Fitting a nanobody to a PepSY domain protein

How does a binder cover a surface that is greasy, charged and polar all at once? This site on a PepSY domain-containing protein from Azospirillum sets a tryptophan among helical arginines, with an aspartate and accessible backbone nearby. Burying the greasy parts is favorable, but polar groups that lose their water need new partners. All structures and outcomes here are computed, and none has been measured.

Target sequence: MFGTVLPAAAQSPATQAAPAQSTPALPLFDPANPPRIDAGPLAPGATAFTEAQARRWLMRAGMSNITDLMLGEDGIWRGQAERQGNLFPVSLDRNGDIATH

Starting nanobody: QVQLQESGGGLVQPGGSLRLSCAASGSILSIGSAGWYRQDPGKGRELVALINSRGIASYAGSVKGRFTISRDNAKNTVYLEMSSLKPEDTAVYYCNAWVRESPDYFDDFWGQGTQVTVSS

In silico complex, binder last:
């Protein structure tokens, strides 16, 4: 869905590594088994994350279509995120630790 | 000013191993969540592995069982141990880490990237 490229240091021709699938290649991670993010207890308290930073980090963690992102009184961001068409509740604490539910 | 520097890339044969390091320097109070990403030319950066502030790791399915992310907070460094490397793992590898410079300043940074080439 989002094709955002973060231009850090670009570059170089690379050897083609794609598998032999003729239509869209399988994603880099298995969409039926996305990375499990199990932070255990999240750390409450004041957060330095803005909403924009929280959204950016959740997207980098493999999520998309982040909605209803709200900062709770405990300092934890909570919302919903989509991964390969499936909607999941997500939480993010002041250290950037993510929990999916 | 915080900087992240990747190292440990190189050319390796299929089945080989490499260890990438991402060392943070500058004014660092602590490092939060971090990750490794990789990018082929003309494509976006793809998530490889994440590690949270408590050391709990997660992996993309294509690398699970072959790669291990870890961290050494005393050295402000994040690692990616790569084994059983395949030609499909060829990419530029980038680290991204959230860094607390002070109680009130917390932001993410990217390294410049390190090339990994798996080829006979």
């Amino acid at each position: 869905m989002f094709g955002t490229v973060l231009p850090a240091a670009a570059q170089s021709p690379a050897t083609q590594a794609a598998p032999a699938q003729s239509t869209p290649a399988l994603p880099l991670f298995d969409p039926a088994n996305p990375p499990r993010i199990d932070a255990g207890p999240l750390a409450p308290g004041a957060t330095a994350f803005t909403e924009a930073q929280a959204r950016r980090w959740l997207m980098r963690a493999g999520m998309s279509n982040i909605t209803d992102l709200m900062l709770g009184e405990d300092g934890i961001w909570r919302g919903q995120a989509e991964r390969q068409g499936n909607l999941f509740p997500v939480s993010l604490d002041r250290n950037g630790d993510i929990a999916t539910h | 000013q915080v900087q992240l520097q990747e190292s440990g890339g190189g050319l390796v044969q299929p089945g080989g191993s490499l260890r990438l390091s991402c060392a943070a320097s500058g004014s660092i109070l602590s490092i939060g969540s971090a990750g490794w990403y990789r990018q082929d030319p003309g494509k976006g950066r793809e998530l490889v592995a994440l590690i949270n502030s408590r050391g709990i790791a997660s992996y993309a399915g294509s690398v699970k069982g072959r790669f291990t992310i870890s961290r050494d907070n005393a050295k402000n460094t994040v690692y990616l141990e790569m084994s059983s490397l395949k030609p499909e793992d060829t990419a530029v590898y980038y680290c991204n880490a959230w860094v607390r410079e002070s109680p009130d300043y917390f932001d993410d940074f990217w390294g410049q990237g390190t090339q990994v080439t798996v080829s006979s």

Numbering is sequential along each chain, with no antibody scheme applied. Every mutation is in the nanobody, and each mutant is compared with the working design, the best one so far.

How does D107L fare against the starting design? Result: far worse, by prediction. Asp107, in the CDR3 loop, forms a hydrogen bond with the target's Gln53 and a salt bridge with its Arg56. Leucine can do neither, and the mutant has no reliable modelled pose. A greasy side chain probably suits this polar spot poorly.

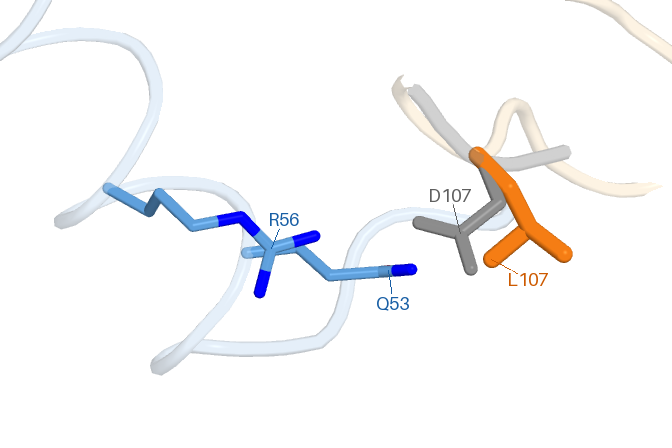
D107L overlaid on the earlier pose near target Gln53 and Arg56, with the old side chain gray, the new one orange and target residues blue. Here and below, any dashes link polar atoms that lie close in one sampled model; the discussion ignores those that don't recur across predictions.

Does S33N raise predicted binding? Result: no, it lowers it sharply. Ser33 in CDR1 hydrogen bonds to the target backbone from Asn95 to Asp97, and to the Asp97 side chain. In a shifted pose, asparagine still rests against Trp57 and Gly96, but bonds only to Gly96. The thinner network is a likely cause.

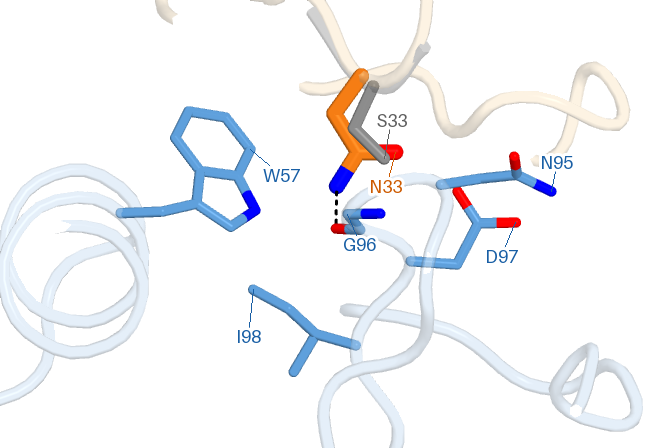
S33N with target Trp57, Asn95, Gly96 and Asp97.

Do F106W and D108E together sacrifice predicted binding strength? Result: no, strength improves, and this mutant becomes the working design. As the binder shifts, Trp106 in CDR3 keeps phenylalanine's contacts with target Ala48 and Asn95 but gives up the rest. The longer Glu108 retains the salt bridge to Arg60, loses the one to Arg56 and lies against Trp57.

The binder's Trp98 also gains contacts with Ala48 and the Arg94 backbone, while its Ser33 and Asn96 lose hydrogen bonds. Neither mutation can be credited alone.

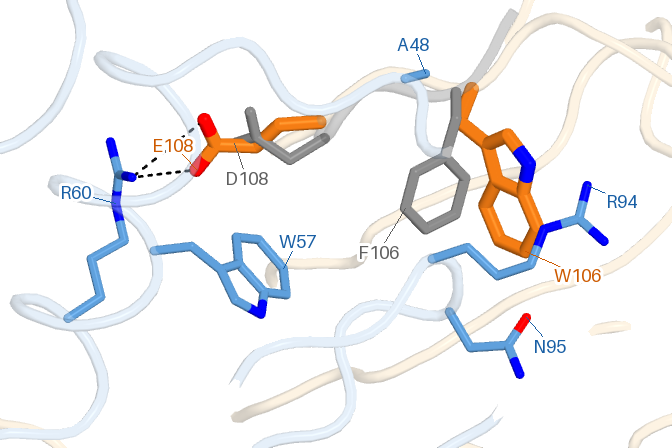
F106W and D108E with target Ala48, Trp57, Arg60 and Asn95, the old binder overlaid on the new pose.

What do G32Q and D107H do to predicted affinity? Result: they lower it greatly. Gly32 in CDR1 only brushes target Asn95, and Asp107 now merely grazes Pro7 and Gln53. Both replacements add bulk, but with no dependable pose, the blame cannot be assigned.

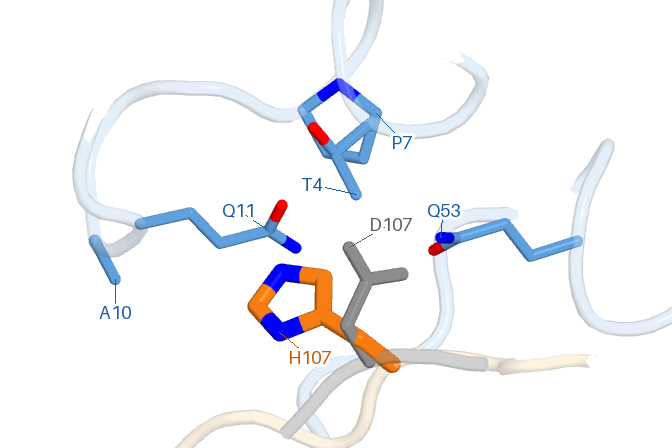
D107H overlaid on the earlier pose near target Pro7 and Gln53.

How does the mutant with N52D and E101N fare? Result: it is predicted to do much worse, and finds no convincing pose. Asn52 in CDR2 sits against target Asp97, so an aspartate there may be repelled. Glu101 in CDR3 has no lasting target contact, though its replacement could still affect the loop.

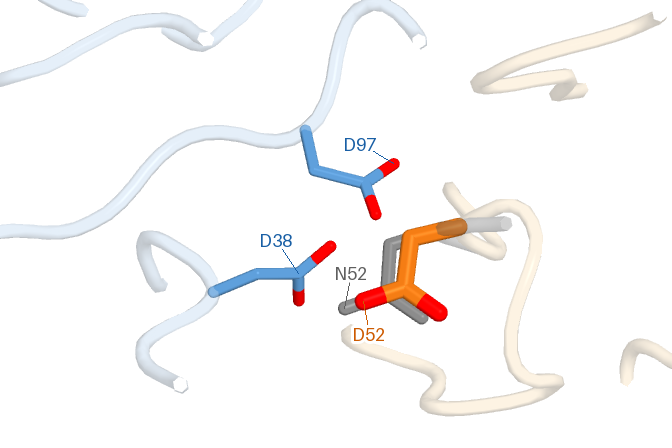
N52D overlaid on the earlier pose near target Asp38 and Asp97.

Does D107F strengthen modelled binding? Result: no, it weakens it severely, leaving the pose uncertain. Asp107's faint contacts with target Pro7 and Gln53 hardly explain so large a loss. As with leucine and histidine, a bulkier, less polar side chain may fit poorly here.

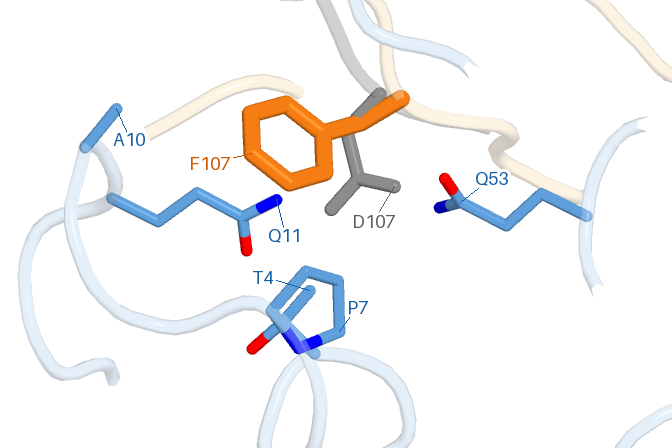
D107F overlaid on the earlier pose near target Pro7 and Gln53.

Does P103D cost any predicted strength? Result: no, strength improves, and the mutation joins F106W and D108E in the working design. Proline and aspartate alike only skim target Arg94, so the direct contacts do not explain the gain.

The pose shifts, however: the binder's Asn52 gains a hydrogen bond to the target's Ala39 backbone, and Glu108 now pairs with Arg56 as well as Arg60. Removing the rigid proline may let CDR3 settle differently, and a negative charge may suit the nearby arginine.

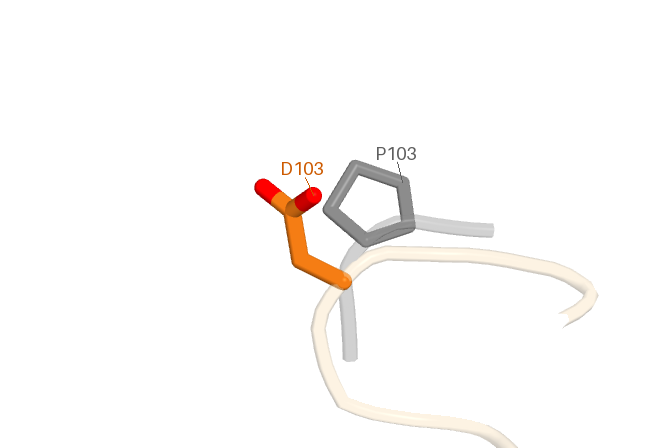
P103D, the old binder overlaid on the new pose, with no target residue close enough to draw.

What does W98N do to computed affinity? Result: it lowers it drastically. Trp98 in CDR3 touches target Ala48, Phe49, Trp57, Asn95 and Gly96, and hydrogen bonds to the Arg94 backbone. Small, polar asparagine probably cannot fill that space, and no credible pose emerges.

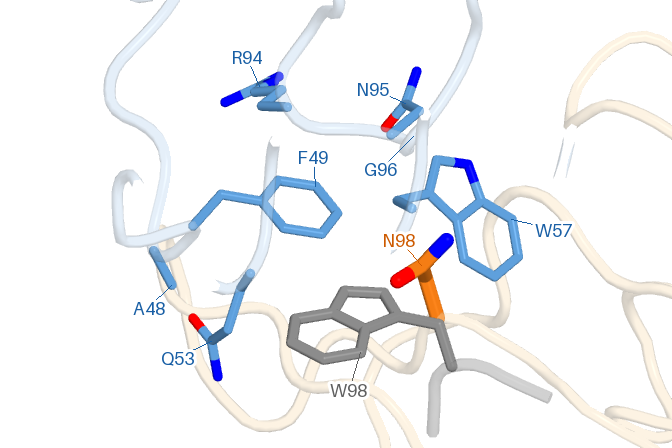
W98N with target Ala48, Phe49, Trp57 and Arg94 to Gly96.

How does D107N compare with the working design? Result: about equally in the prediction, so it is not kept. Asparagine stays in light contact with target Gln53 and brushes Ala17. The shifted binder trades CDR2 contacts at target Ala39 for framework contacts at Pro27 and Leu28. In this design, position 107 seems to need a compact polar side chain more than a charge.

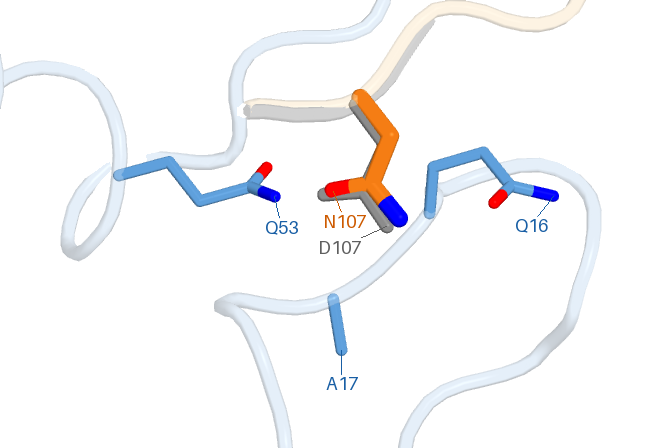
D107N with target Ala17 and Gln53, the old binder overlaid on the new pose.

Do N52Q and Y59F raise predicted binding? Result: no, they lower it. The longer Gln52 still touches target Asp97, but its hydrogen bond moves from the Ala39 backbone to that of Ile98. The binder shifts, and its Ser53 leaves target Asn95. Position 59, also in CDR2, makes no consistent contact either way, so the extra length at 52 is the likelier, though unproven, cause.

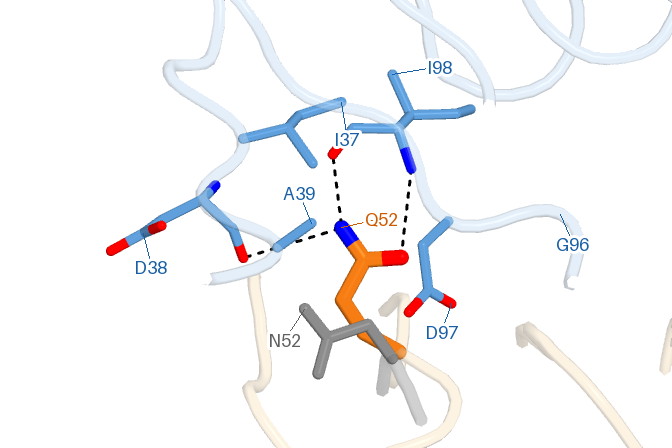
N52Q with target Ala39, Asp97 and Ile98.

Do S58R and E108D give up modelled strength? Result: yes, a great deal. Ser58 in CDR2 only grazes target Ile37, whereas arginine lies against both Ile37 and Leu28. Asp108 keeps the salt bridges to Arg56 and Arg60 but no longer reaches Trp57.

The shifted binder regains hydrogen bonds through Ser33 and Asn96, yet loses its Asn52 bond and Trp98's contact with target Ala48. Either the shorter acid or a charge placed on a greasy patch could be responsible.

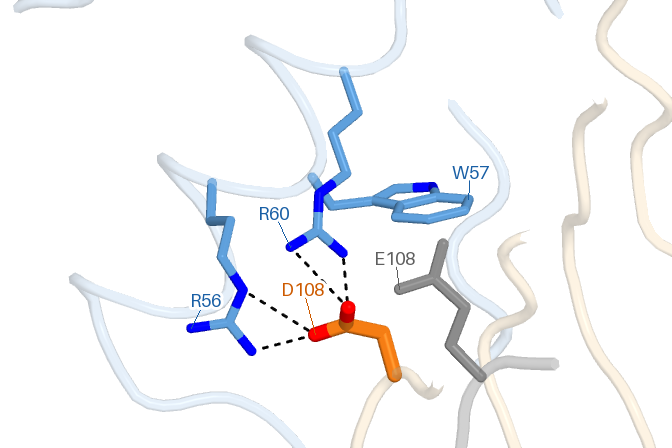
E108D with target Arg56, Trp57 and Arg60.

What do D103P and W106Y do to expected affinity? Result: they reduce it steeply. The restored proline has no stable target contact. Tyr106 keeps target Ala48 but swaps Asn95 for Arg94, and the binder shifts, losing its hold on Ala39. Undoing the helpful P103D probably contributes, which leaves tyrosine's own effect unclear.

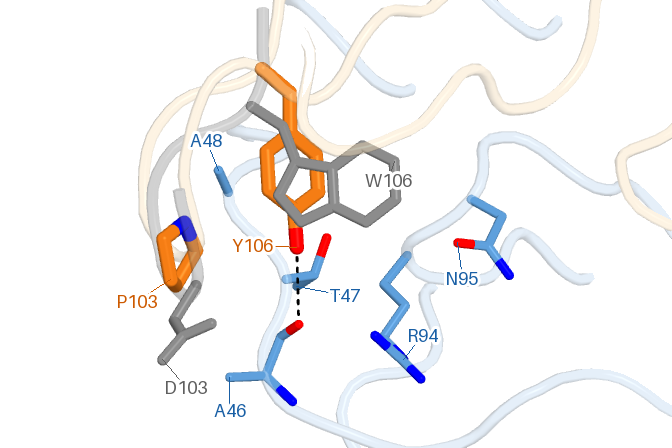
W106Y and D103P with target Ala48, Arg94 and Asn95.

How does E108Q fare? Result: far worse in the prediction, with no trustworthy pose. Glutamine has nearly the shape of glutamate, but cannot form its salt bridges with target Arg56 and Arg60. That points to the negative charge itself as important.

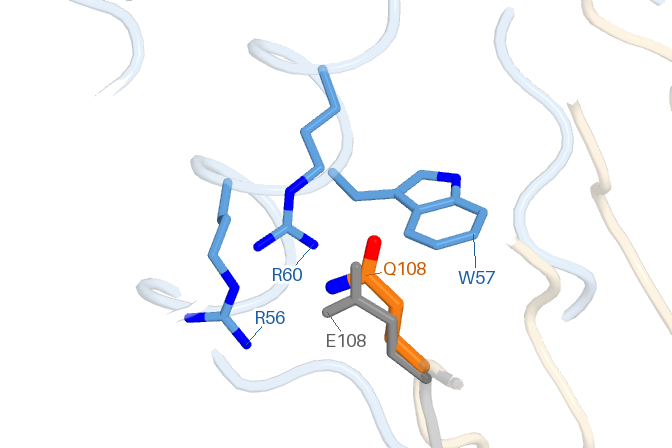
E108Q overlaid on the earlier pose near target Arg56, Trp57 and Arg60.

Do S53V and D104L improve computed binding? Result: no, it falls heavily, and the pose is unresolved. Ser53 in CDR2 touches target Asn95 and hydrogen bonds to Asp97 through both backbone and side chain. Valine lacks the hydroxyl. Asp104 in CDR3 only skims Ala48, but losing its charge could matter too.

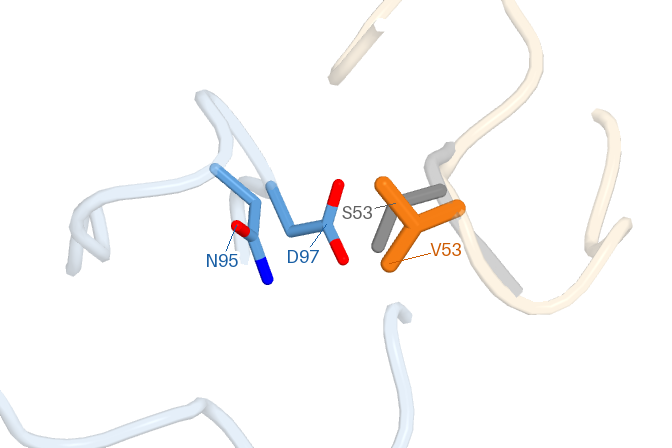
S53V overlaid on the earlier pose near target Asn95 and Asp97.

Does D104R sacrifice predicted strength? Result: yes, by a wide margin, again without a reliable pose. Asp104's slight contact with target Ala48 does not account for this. The aspartate may support the loop's shape, or help keep CDR3 negative opposite an arginine-rich surface.

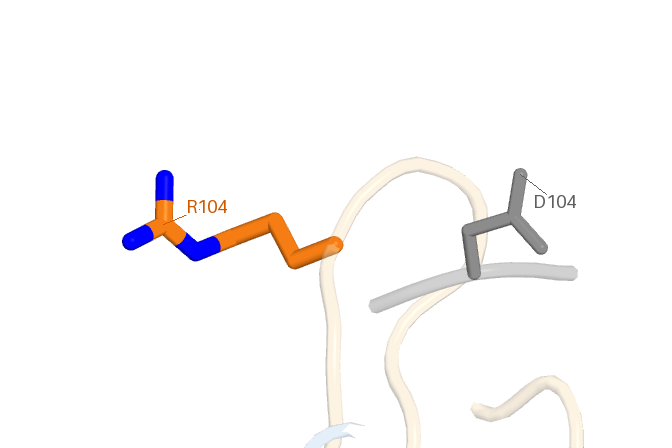
D104R overlaid on the earlier pose, with no target residue close enough to draw.

What does L50V do to modelled affinity? Result: it lowers it sharply, and no clear pose is found. Leu50 in CDR2 rests on target Ala61. Valine is also greasy, but it is shorter and branches next to the backbone, so it may not reach.

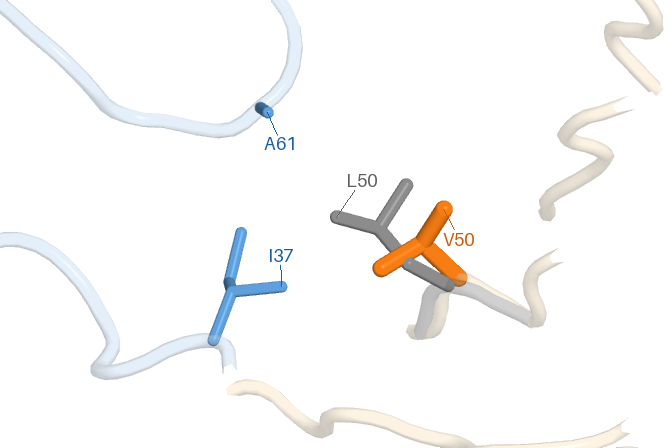
L50V overlaid on the earlier pose near target Ile37 and Ala61.

How does the mutant with S33L and I56T fare? Result: it is predicted to do about as well, and the working design stays. Position 33 abandons its hydrogen bonds to target Asn95 and Gly96, with leucine nestling against Ile37, Trp57, Arg60 and Ala61. Position 56 in CDR2 moves from target Ala39 to Ile37.

The binder's framework also swaps target Arg60 and Ala61 for Leu28 and Phe29. This looks like a different binding arrangement, in which new greasy contacts offset lost polar ones.

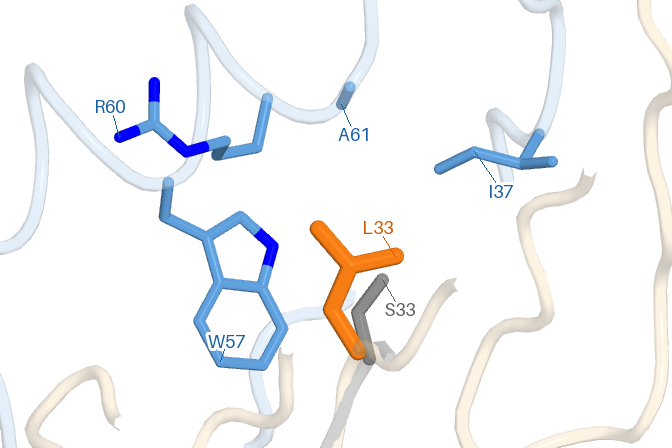
S33L with target Ile37, Trp57, Arg60 and Ala61, the old binder overlaid on the new pose.

Do S33G and L50P raise predicted binding? Result: no, it drops a long way. Gly33 keeps only the backbone hydrogen bond to target Asn95, while Pro50 leaves Ala61 and just brushes Pro35. The shifted binder also loses some contact with Asn95, Ala39 and Trp57. Both mutations shrink contacting side chains, and proline may distort its strand, so either could be at fault.

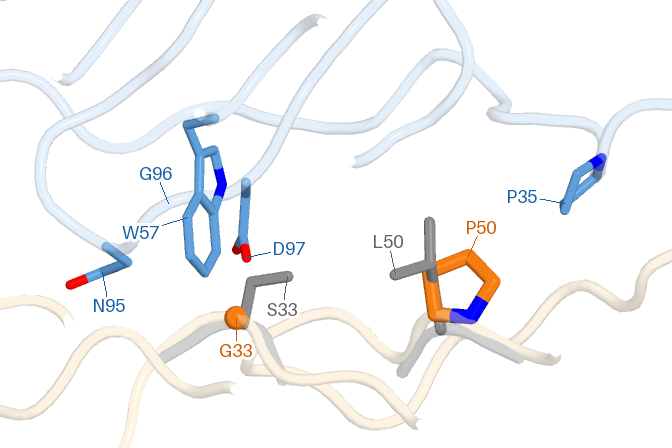
S33G and L50P with target Pro35, Asn95 and Gly96, the old binder overlaid on the new pose.

Do S58M and W98M cost computed strength? Result: yes, the loss is large. Met58 sits more closely on target Ile37 than serine does. Met98 keeps Phe49 and Trp57 but loses Ala48, Asn95, Gly96 and the hydrogen bond to Arg94. In the shifted pose the binder's Trp106 takes over that bond, and its Arg54 meets target Pro41. Given W98N, the missing tryptophan ring is the probable cause.

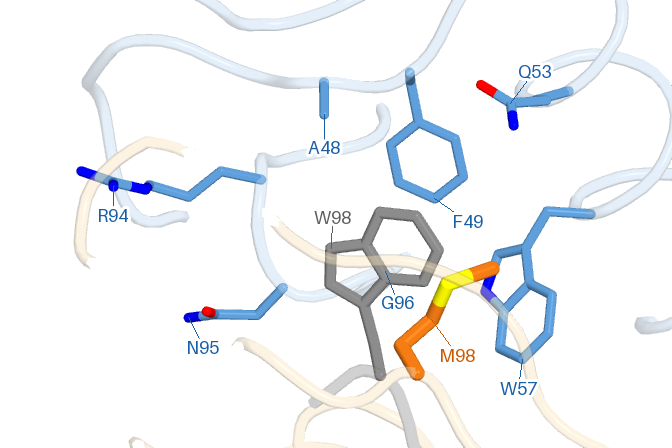
W98M with target Ala48, Phe49, Trp57 and Arg94 to Gly96.

The best design overall carries P103D, F106W and D108E, all in CDR3. It is predicted to bind far better than the starting nanobody, with a confidently modelled interface.

Final sequence: QVQLQESGGGLVQPGGSLRLSCAASGSILSIGSAGWYRQDPGKGRELVALINSRGIASYAGSVKGRFTISRDNAKNTVYLEMSSLKPEDTAVYYCNAWVRESDDYWDEFWGQGTQVTVSS

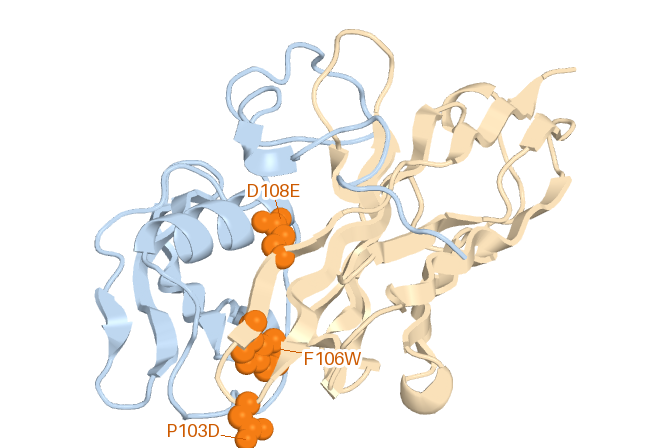
The whole final complex, with the target pale blue, the binder pale orange and the changed side chains as orange spheres.

So what does this target want? The predictions favor tryptophan at binder position 98, broad enough to span target Phe49 and Trp57 while hydrogen bonding to the Arg94 backbone. They also favor a negative charge at 108, facing Arg56 and Arg60. Glutamate there also reaches Trp57, although its advantage is seen only alongside other changes, as is that of the binder's Trp106.

Along the target's Asn95 to Asp97 stretch, the favored design uses small polar side chains: Ser33, Asn52 and Ser53. Leucine at 33 is tolerated together with I56T, in another arrangement. The binder's Leu50 and Leu47 cover target Ala61, while its framework Tyr37 and Trp110 lie against Arg60.

Lightly touching CDR3 positions matter too, with the predictions preferring aspartate at 103 and 104, and aspartate or asparagine at 107. They argue against shrinking the binder's Trp98 or Leu50, neutralizing 108, making 104 positive, or putting a bulky, greasy side chain at 107.